Binder substitutions against an Oceanithermus cell wall anchor protein

The target is the LPXTG cell wall anchor domain-containing protein from Oceanithermus.

Target sequence: MRWAFLLALLLFPWALGHSGDLEVEDLRIRLTREGAFLEGRFYYPNGDDPLTLEVVATDRGEGVLEVRRSGVWEAVPAVRVRYGITNVGPSTELRIRLTGGPYRPGEEVPVTFLFPAGALHTVSARVVGTGLRTWTLFLAAGASLLALAAFKTRRRAGSG

Starting minibinder sequence: MKKKISKALKKIVKFLFKNGLNPPSINLEKDGPKPILLKTDKDGTEYYAEKKDGYFTVYEKKGDKKTELFKLPIKEQ

In silico complex, binder last:
């Protein structure tokens, strides 16, 4: 059942900045103790010359491009996006640390990538990490406890 | 030369984000054949971006009325 991914690629024209059919997939902003980082992947299917990524911006900050060299992250002014898949994130060889903010869990944040020849490509990223999902669980638990307490109060009053 | 275009792109992106508009997917090296729709508000007001005649322009359109919001000279090389 791999044809569904092909249909999804066909249905995602807005995620494809132009300049060689680059696709940005599964883009999200992960919150960590070290900061906010983009996670996702670039898919560059056509085998053209590598694209140079120089600038990443959001509506509230900028991206710092970092590469892992000898176990240490090093800021670089640009990265090359090569043919095939390039994974982005703290668990890869390329991460993009976002400045500014605040980035709150559950938000959809527009992220703009600037490629050579003056091409802009904007993709929405959801903010993930500790926070919204955890708060949602706390809110659901709290609501359940309040409902239980209200139920007990109604039974105790009895004459309602 | 390319650094000058990059600076202009940063200004464009900053302006658009500051005004609640998402930057378009666009190539500024050449004039586009038509304006790009950036956003349509709930009341039907449309926001467009256009690269033409050495300028990047953002305008709003309410029916037949166009109002320029931003214009920046862009060198193509």

All structures and binding effects described here are computed, and it would take experiments to confirm them.

The first step is p.Val13Phe, in the binder's first helix, where valine rests against target Thr112. Predicted binding is reduced, and the starting sequence remains the working design. The variant cannot be placed reliably on the target, so its contacts are unknown. A rigid aromatic ring may need more room than this side of the helix has.

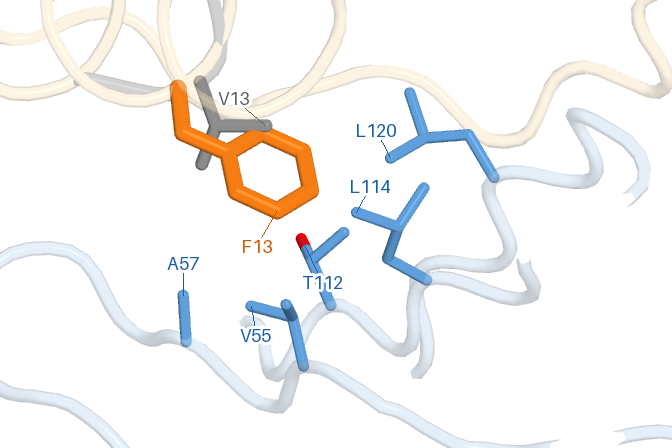
The p.Val13Phe substitution, with the old side chain in gray, the new one in orange, and target Val55, Ala57, Thr112, Leu114 and Leu120 in blue. Here and below, any dashes link polar atoms that lie close in one sampled model; the description keeps to bonds found in a majority of the models.

One helical turn earlier, p.Leu9Ala replaces a binder leucine that lies against target Leu114. Computed binding goes up, and this variant becomes the working design. Alanine still touches Leu114, and contacts appear along a binder loop: Ser25 hydrogen-bonds to target His121, Asn27 hydrogen-bonds to the backbone of target Ala117, and Leu28 meets target Leu120. The branched shape of leucine may fit awkwardly at position 9, so that removing it lets helix and loop settle together.

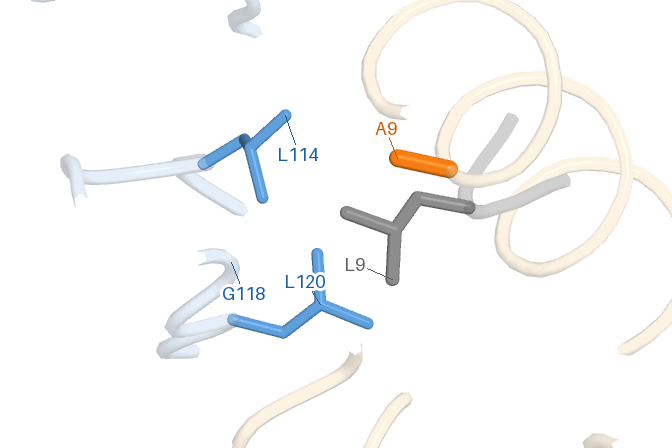
The p.Leu9Ala substitution beside target Leu114, Gly118 and Leu120.

In that binder loop, p.Pro24Lys changes a proline that only grazes target Leu120 and His121. Predicted binding is sharply reduced, so proline stays. No dependable bound arrangement emerges. Such slight contact does little to explain the loss, but the proline ring restricts the backbone and may hold its neighbors in position.

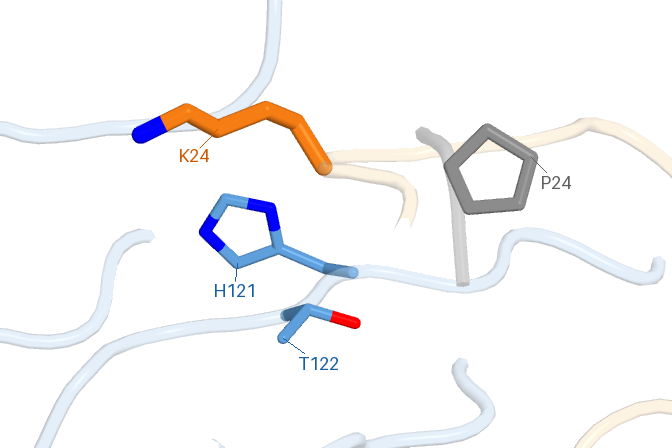
The p.Pro24Lys variant laid onto the earlier design's pose, with target His121 and Thr122.

Next comes p.Pro23Leu. Binder Pro23 sits against target Thr112, and its backbone forms a hydrogen bond with target Thr122. Computed binding goes down steeply, and the substitution is dropped. The binder's placement becomes uncertain. Leucine is also nonpolar, which suggests that the site depends on proline's compact shape or backbone constraint.

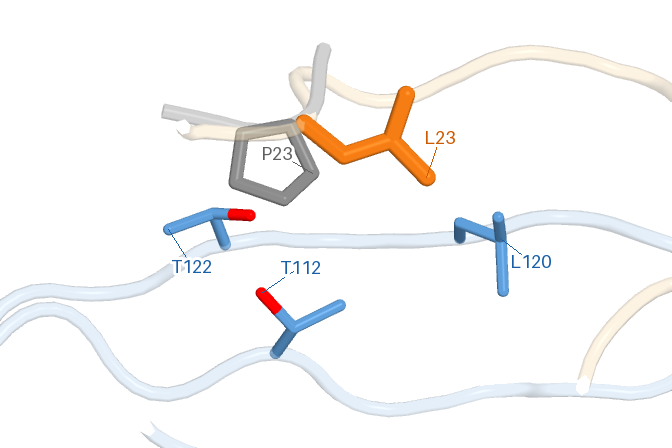
A close view of p.Pro23Leu with target Thr112, Leu120 and Thr122.

At the same position, p.Pro23Tyr puts an aromatic residue in place of the proline that contacts target Thr112 and Thr122. The result is a large reduction in predicted binding, and the working design keeps Pro23. There is no trustworthy model of the new contacts. Tyrosine offers more surface and a hydroxyl group, but probably cannot hold the loop in the same shape.

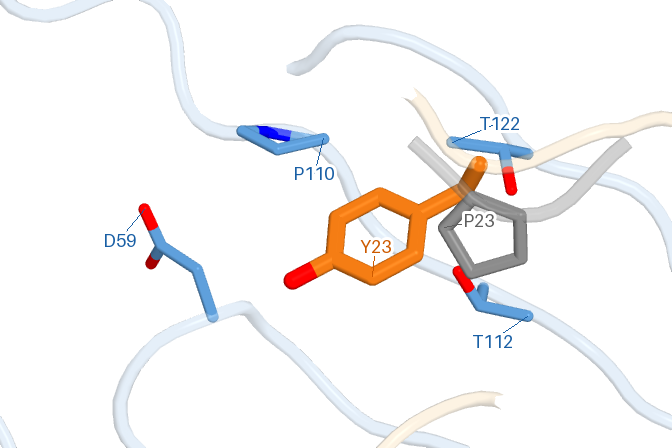
Target Asp59, Pro110, Thr112 and Thr122 around p.Pro23Tyr.

Back on the helix, p.Phe17Gln replaces a binder ring that spans target Thr58, Asp59, Pro110 and Thr112. Predicted binding is greatly reduced, and phenylalanine is retained. The variant finds no well-defined position on the target. A flexible, polar amide is likely a poor replacement for a broad nonpolar face that covers neighboring stretches of the target at once.

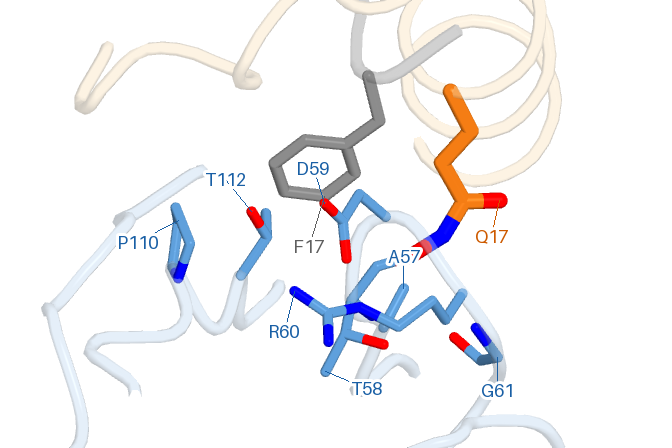
The p.Phe17Gln site, with target residues including Ala57, Thr58, Asp59, Pro110 and Thr112.

With p.Pro24Ile, a branched hydrophobic residue replaces the binder proline at the edge of target Leu120 and His121. Computed binding goes far down, and the change is set aside. The modelled complex is too uncertain to interpret. Since lysine and isoleucine fare alike despite their different chemistry, the loss of proline's backbone geometry is the likelier cause.

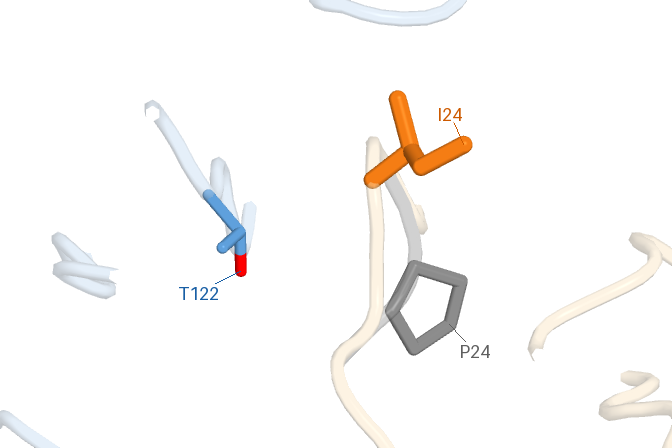
The p.Pro24Ile substitution near target Thr122.

The following step, p.Pro23Ser, places a small polar residue where binder Pro23 touches target Thr112 and bonds through its backbone to target Thr122. Predicted binding is again heavily reduced, leaving the working design as it is. No reliable placement is found. Excess bulk cannot account for serine, so the results with leucine, tyrosine and serine together point to a need for the proline ring itself.

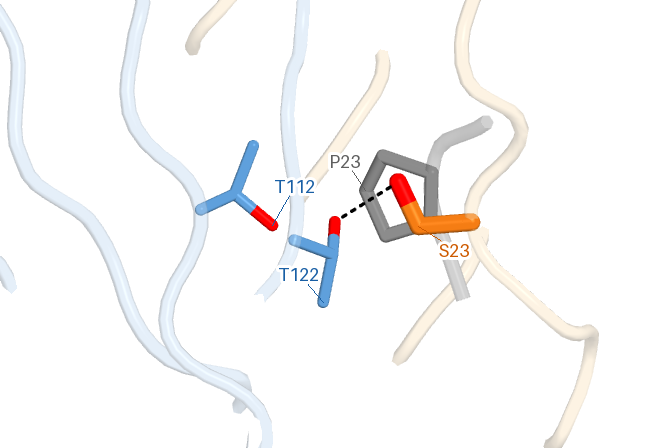
A close view of p.Pro23Ser with target Thr112 and Thr122.

The substitution p.Ala9Met lengthens the binder side chain that touches target Leu114. Predicted binding is essentially unchanged, and Ala9 stays in the working design. Methionine reaches target Leu114, Phe115, Gly118 and Leu120, while binder Val13 gains target Leu114 and binder Phe17 gains target Ala57. Binder Ser25 shifts its hydrogen bond from target His121 to the backbone of target Thr122. Meanwhile binder Asn27 loses its bond to target Ala117, and binder Leu28 leaves target Leu120. Gains and losses may cancel. The position evidently has room for a long, flexible chain, which suggests that leucine's drawback lies in its shape.

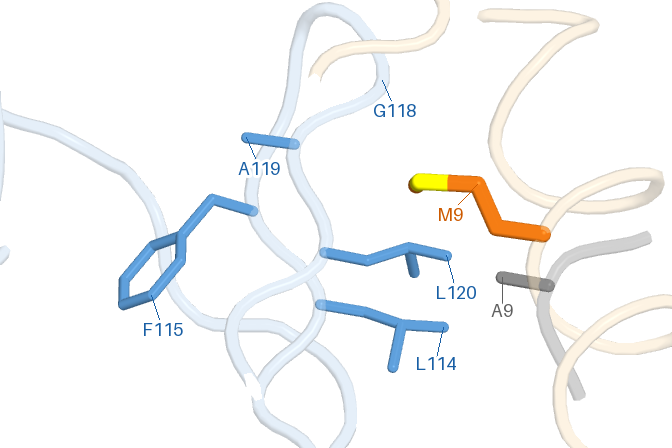
The p.Ala9Met substitution with target Leu114, Phe115, Gly118, Ala119 and Leu120.

Further along the helix, p.Val13Met replaces a binder valine that now contacts both Thr112 and Leu120 of the target. Computed binding goes down, so valine is kept. Methionine touches target Val55, Ala57 and Thr112 but not Leu120. Binder Phe17 trades target Pro110 for Ala57, and binder Glu29 loses contact with target Gly118. Taken with the phenylalanine result, this suggests that larger side chains at position 13 disturb the seating of the helix.

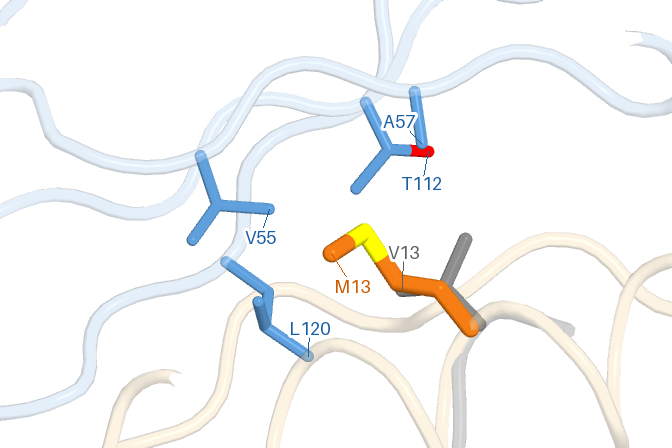
Target Val55, Ala57, Thr112 and Leu120 around p.Val13Met.

In p.Phe17His, one ring replaces another at the binder position covering target Thr58, Asp59, Pro110 and Thr112. Predicted binding is reduced by a wide margin, and histidine is not carried forward. How this variant would sit on the target is unresolved. Histidine is smaller and more polar than phenylalanine, so aromatic character alone appears insufficient.

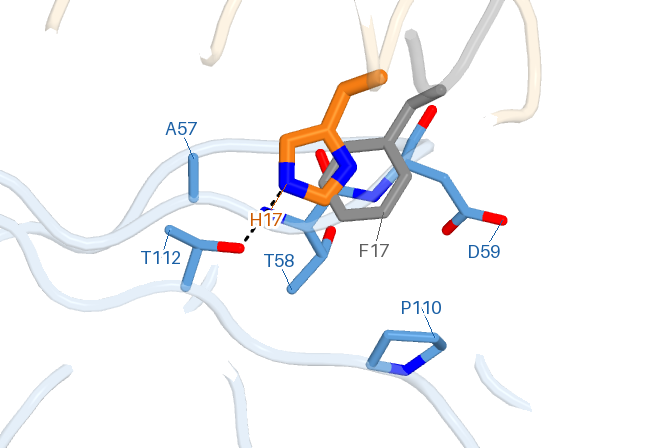
The p.Phe17His substitution with target Ala57, Thr58, Asp59, Pro110 and Thr112.

The loop substitution p.Ser25Asp changes a binder serine that hydrogen-bonds to target His121. Predicted binding is improved, and Asp25 joins Ala9 in the working design. Aspartate keeps the hydrogen bond, also lies against His121, and bonds to the backbone of target Thr122. Its carboxylate probably helps by engaging both partners together, where serine bonds to one or the other. Charge attraction could contribute if the histidine is protonated.

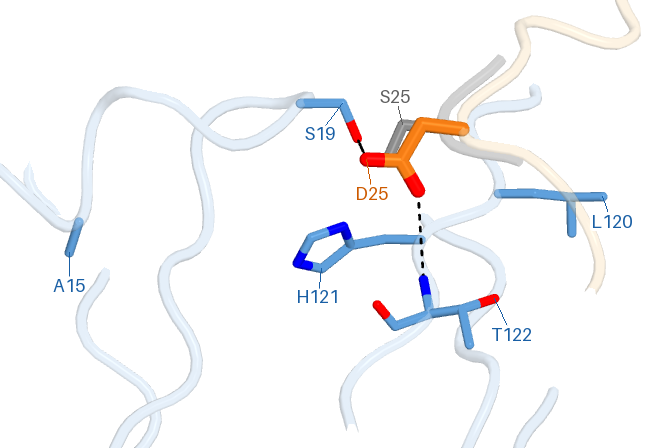
A close view of p.Ser25Asp with target Ala15, Ser19, Leu120, His121 and Thr122.

On this background, p.Phe17Val puts a short aliphatic side chain in place of the binder ring over target Thr58, Asp59, Pro110 and Thr112. Computed binding goes down sharply, and Phe17 remains. The prediction yields no convincing complex. Valine is hydrophobic, but presumably lacks the reach and flat surface to cover this patch.

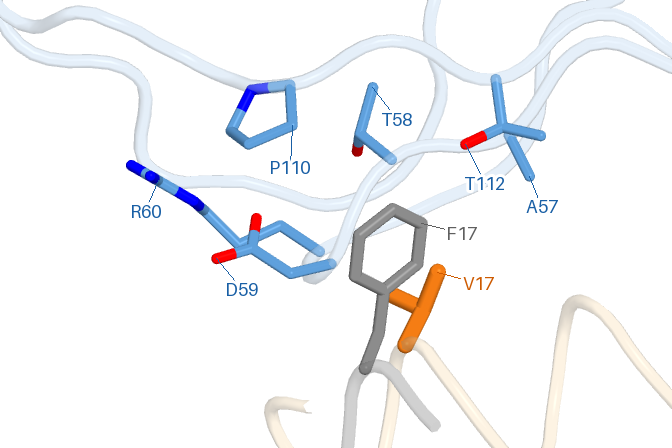
The p.Phe17Val site with target Ala57, Thr58, Asp59, Arg60, Pro110 and Thr112.

The next step is p.Leu28Phe. This binder loop leucine shares a backbone-to-backbone hydrogen bond with target Gly118 and nestles against Gly118 and Leu120. Predicted binding is greatly reduced, so leucine stays. Phenylalanine keeps the same contacts and binder Phe17 gains target Ala57, but binder Asn27 loses its bond to the backbone of target Ala117 and binder Glu29 parts from target Gly118. The larger ring may displace the adjoining loop, although these modest changes only partly explain so large a drop.

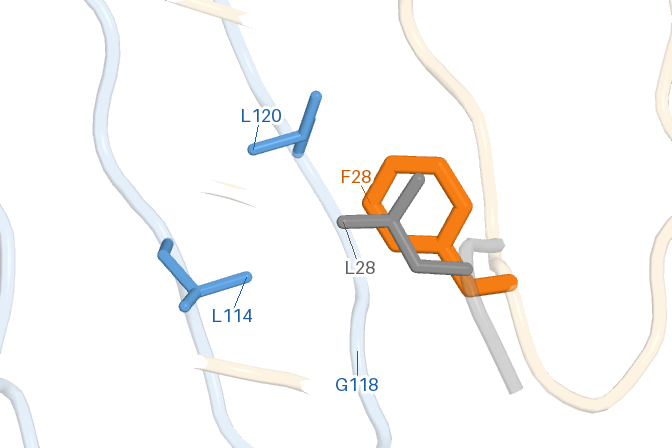
The p.Leu28Phe substitution beside target Leu114, Gly118 and Leu120.

With p.Phe17Lys, a positive charge enters where the binder's phenylalanine meets target Thr58, Asp59, Pro110 and Thr112. Computed binding goes a long way down, and the substitution is discarded. The binder is modelled in a different pose, in which lysine makes no lasting contact with the target. Despite the nearby Asp59, this patch seems to favor a large nonpolar ring, as the glutamine, histidine and valine results also imply.

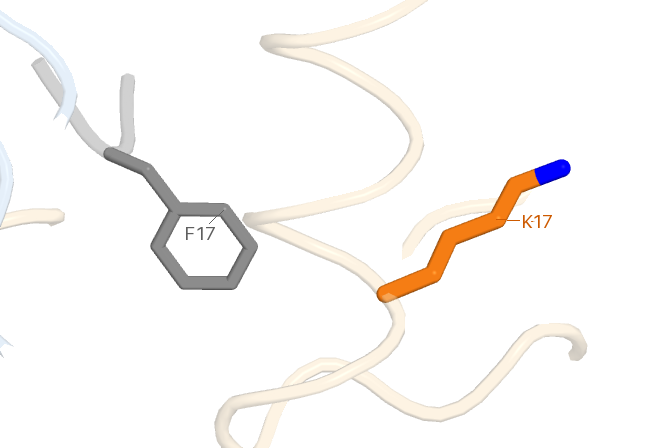
The p.Phe17Lys substitution, with the old binder laid onto the new pose and no target residue close enough to draw.

The substitution p.Leu28Ser shortens the binder residue that rests on target Gly118 and Leu120 and pairs with the Gly118 backbone. A large reduction in predicted binding follows, and the working design keeps Leu28. The variant's position on the target is uncertain. Serine could in principle make the same backbone bond, so the leucine side chain probably helps hold that segment in place. With phenylalanine also disfavored, a medium aliphatic group looks like the best fit.

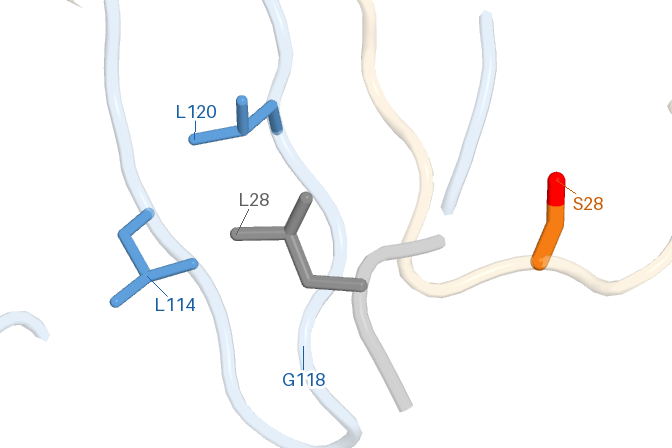
The p.Leu28Ser variant laid onto the earlier design's pose, with target Leu114, Gly118 and Leu120.

In the binder's fourth strand, p.Pro73Asn replaces a proline that has no consistent contact with the target. Computed binding goes up, and Asn73 enters the working design. Asparagine has no consistent target contact either, so the interface does not explain the gain. One possibility is that restoring a backbone amide hydrogen, which proline lacks, steadies the strand and the binder's fold.

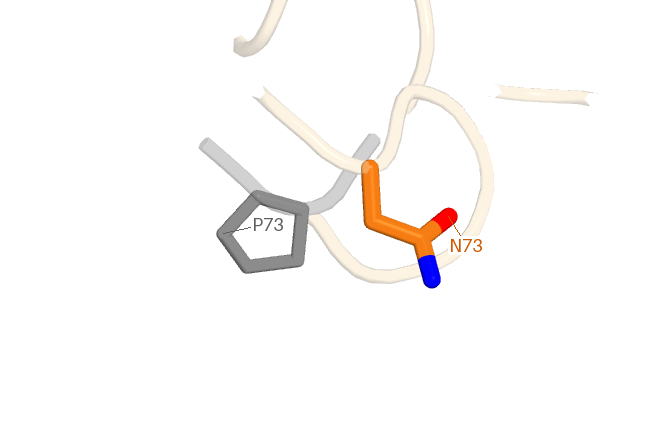
A close view of p.Pro73Asn, with no target residue near enough to draw.

The best design of the series is p.Leu9Ala + p.Ser25Asp + p.Pro73Asn. Its predicted binding is greatly improved over the starting design, and its interface is modelled with confidence.

Final sequence: MKKKISKAAKKIVKFLFKNGLNPPDINLEKDGPKPILLKTDKDGTEYYAEKKDGYFTVYEKKGDKKTELFKLNIKEQ

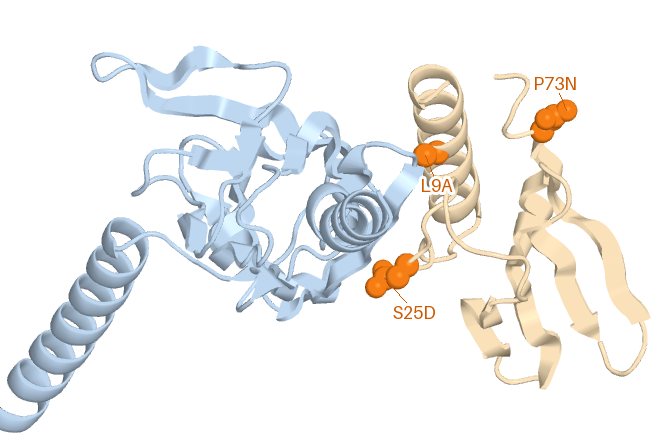
The whole final complex, with the target in pale blue, the binder in pale orange and the side chains that differ from the start as orange spheres.

For this target, the predictions favor a binder that lays a nonpolar helix face across the target's strands and runs a loop along target Ala117 to Thr122. On the helix, they favor phenylalanine at binder position 17, covering target Ala57, Thr58, Asp59, Pro110 and Thr112, and a compact valine at position 13, against target Thr112 and Leu120. At position 9, facing target Leu114, alanine and methionine do about equally well, and alanine is preferred to leucine.

In the binder loop, the predictions favor prolines at positions 23 and 24, an aspartate at 25 to hydrogen-bond with target His121 and Thr122, and a medium-sized leucine at 28. The backbones of binder Ile26, Leu28 and Glu29 pair with those of target Leu120, Gly118 and Ala117, respectively, so the loop's shape is probably worth preserving. Binder Ile5 touches target Ala117 and binder Asn22 touches target Pro110, but like Ile26 and Glu29 they are untested by substitution. Away from the interface, asparagine is favored over proline at binder position 73.

The changes to avoid, on the computed evidence, are smaller, polar or charged replacements for binder Phe17, added bulk at Val13, removal of either loop proline, and either an aromatic ring or a small polar side chain in place of Leu28.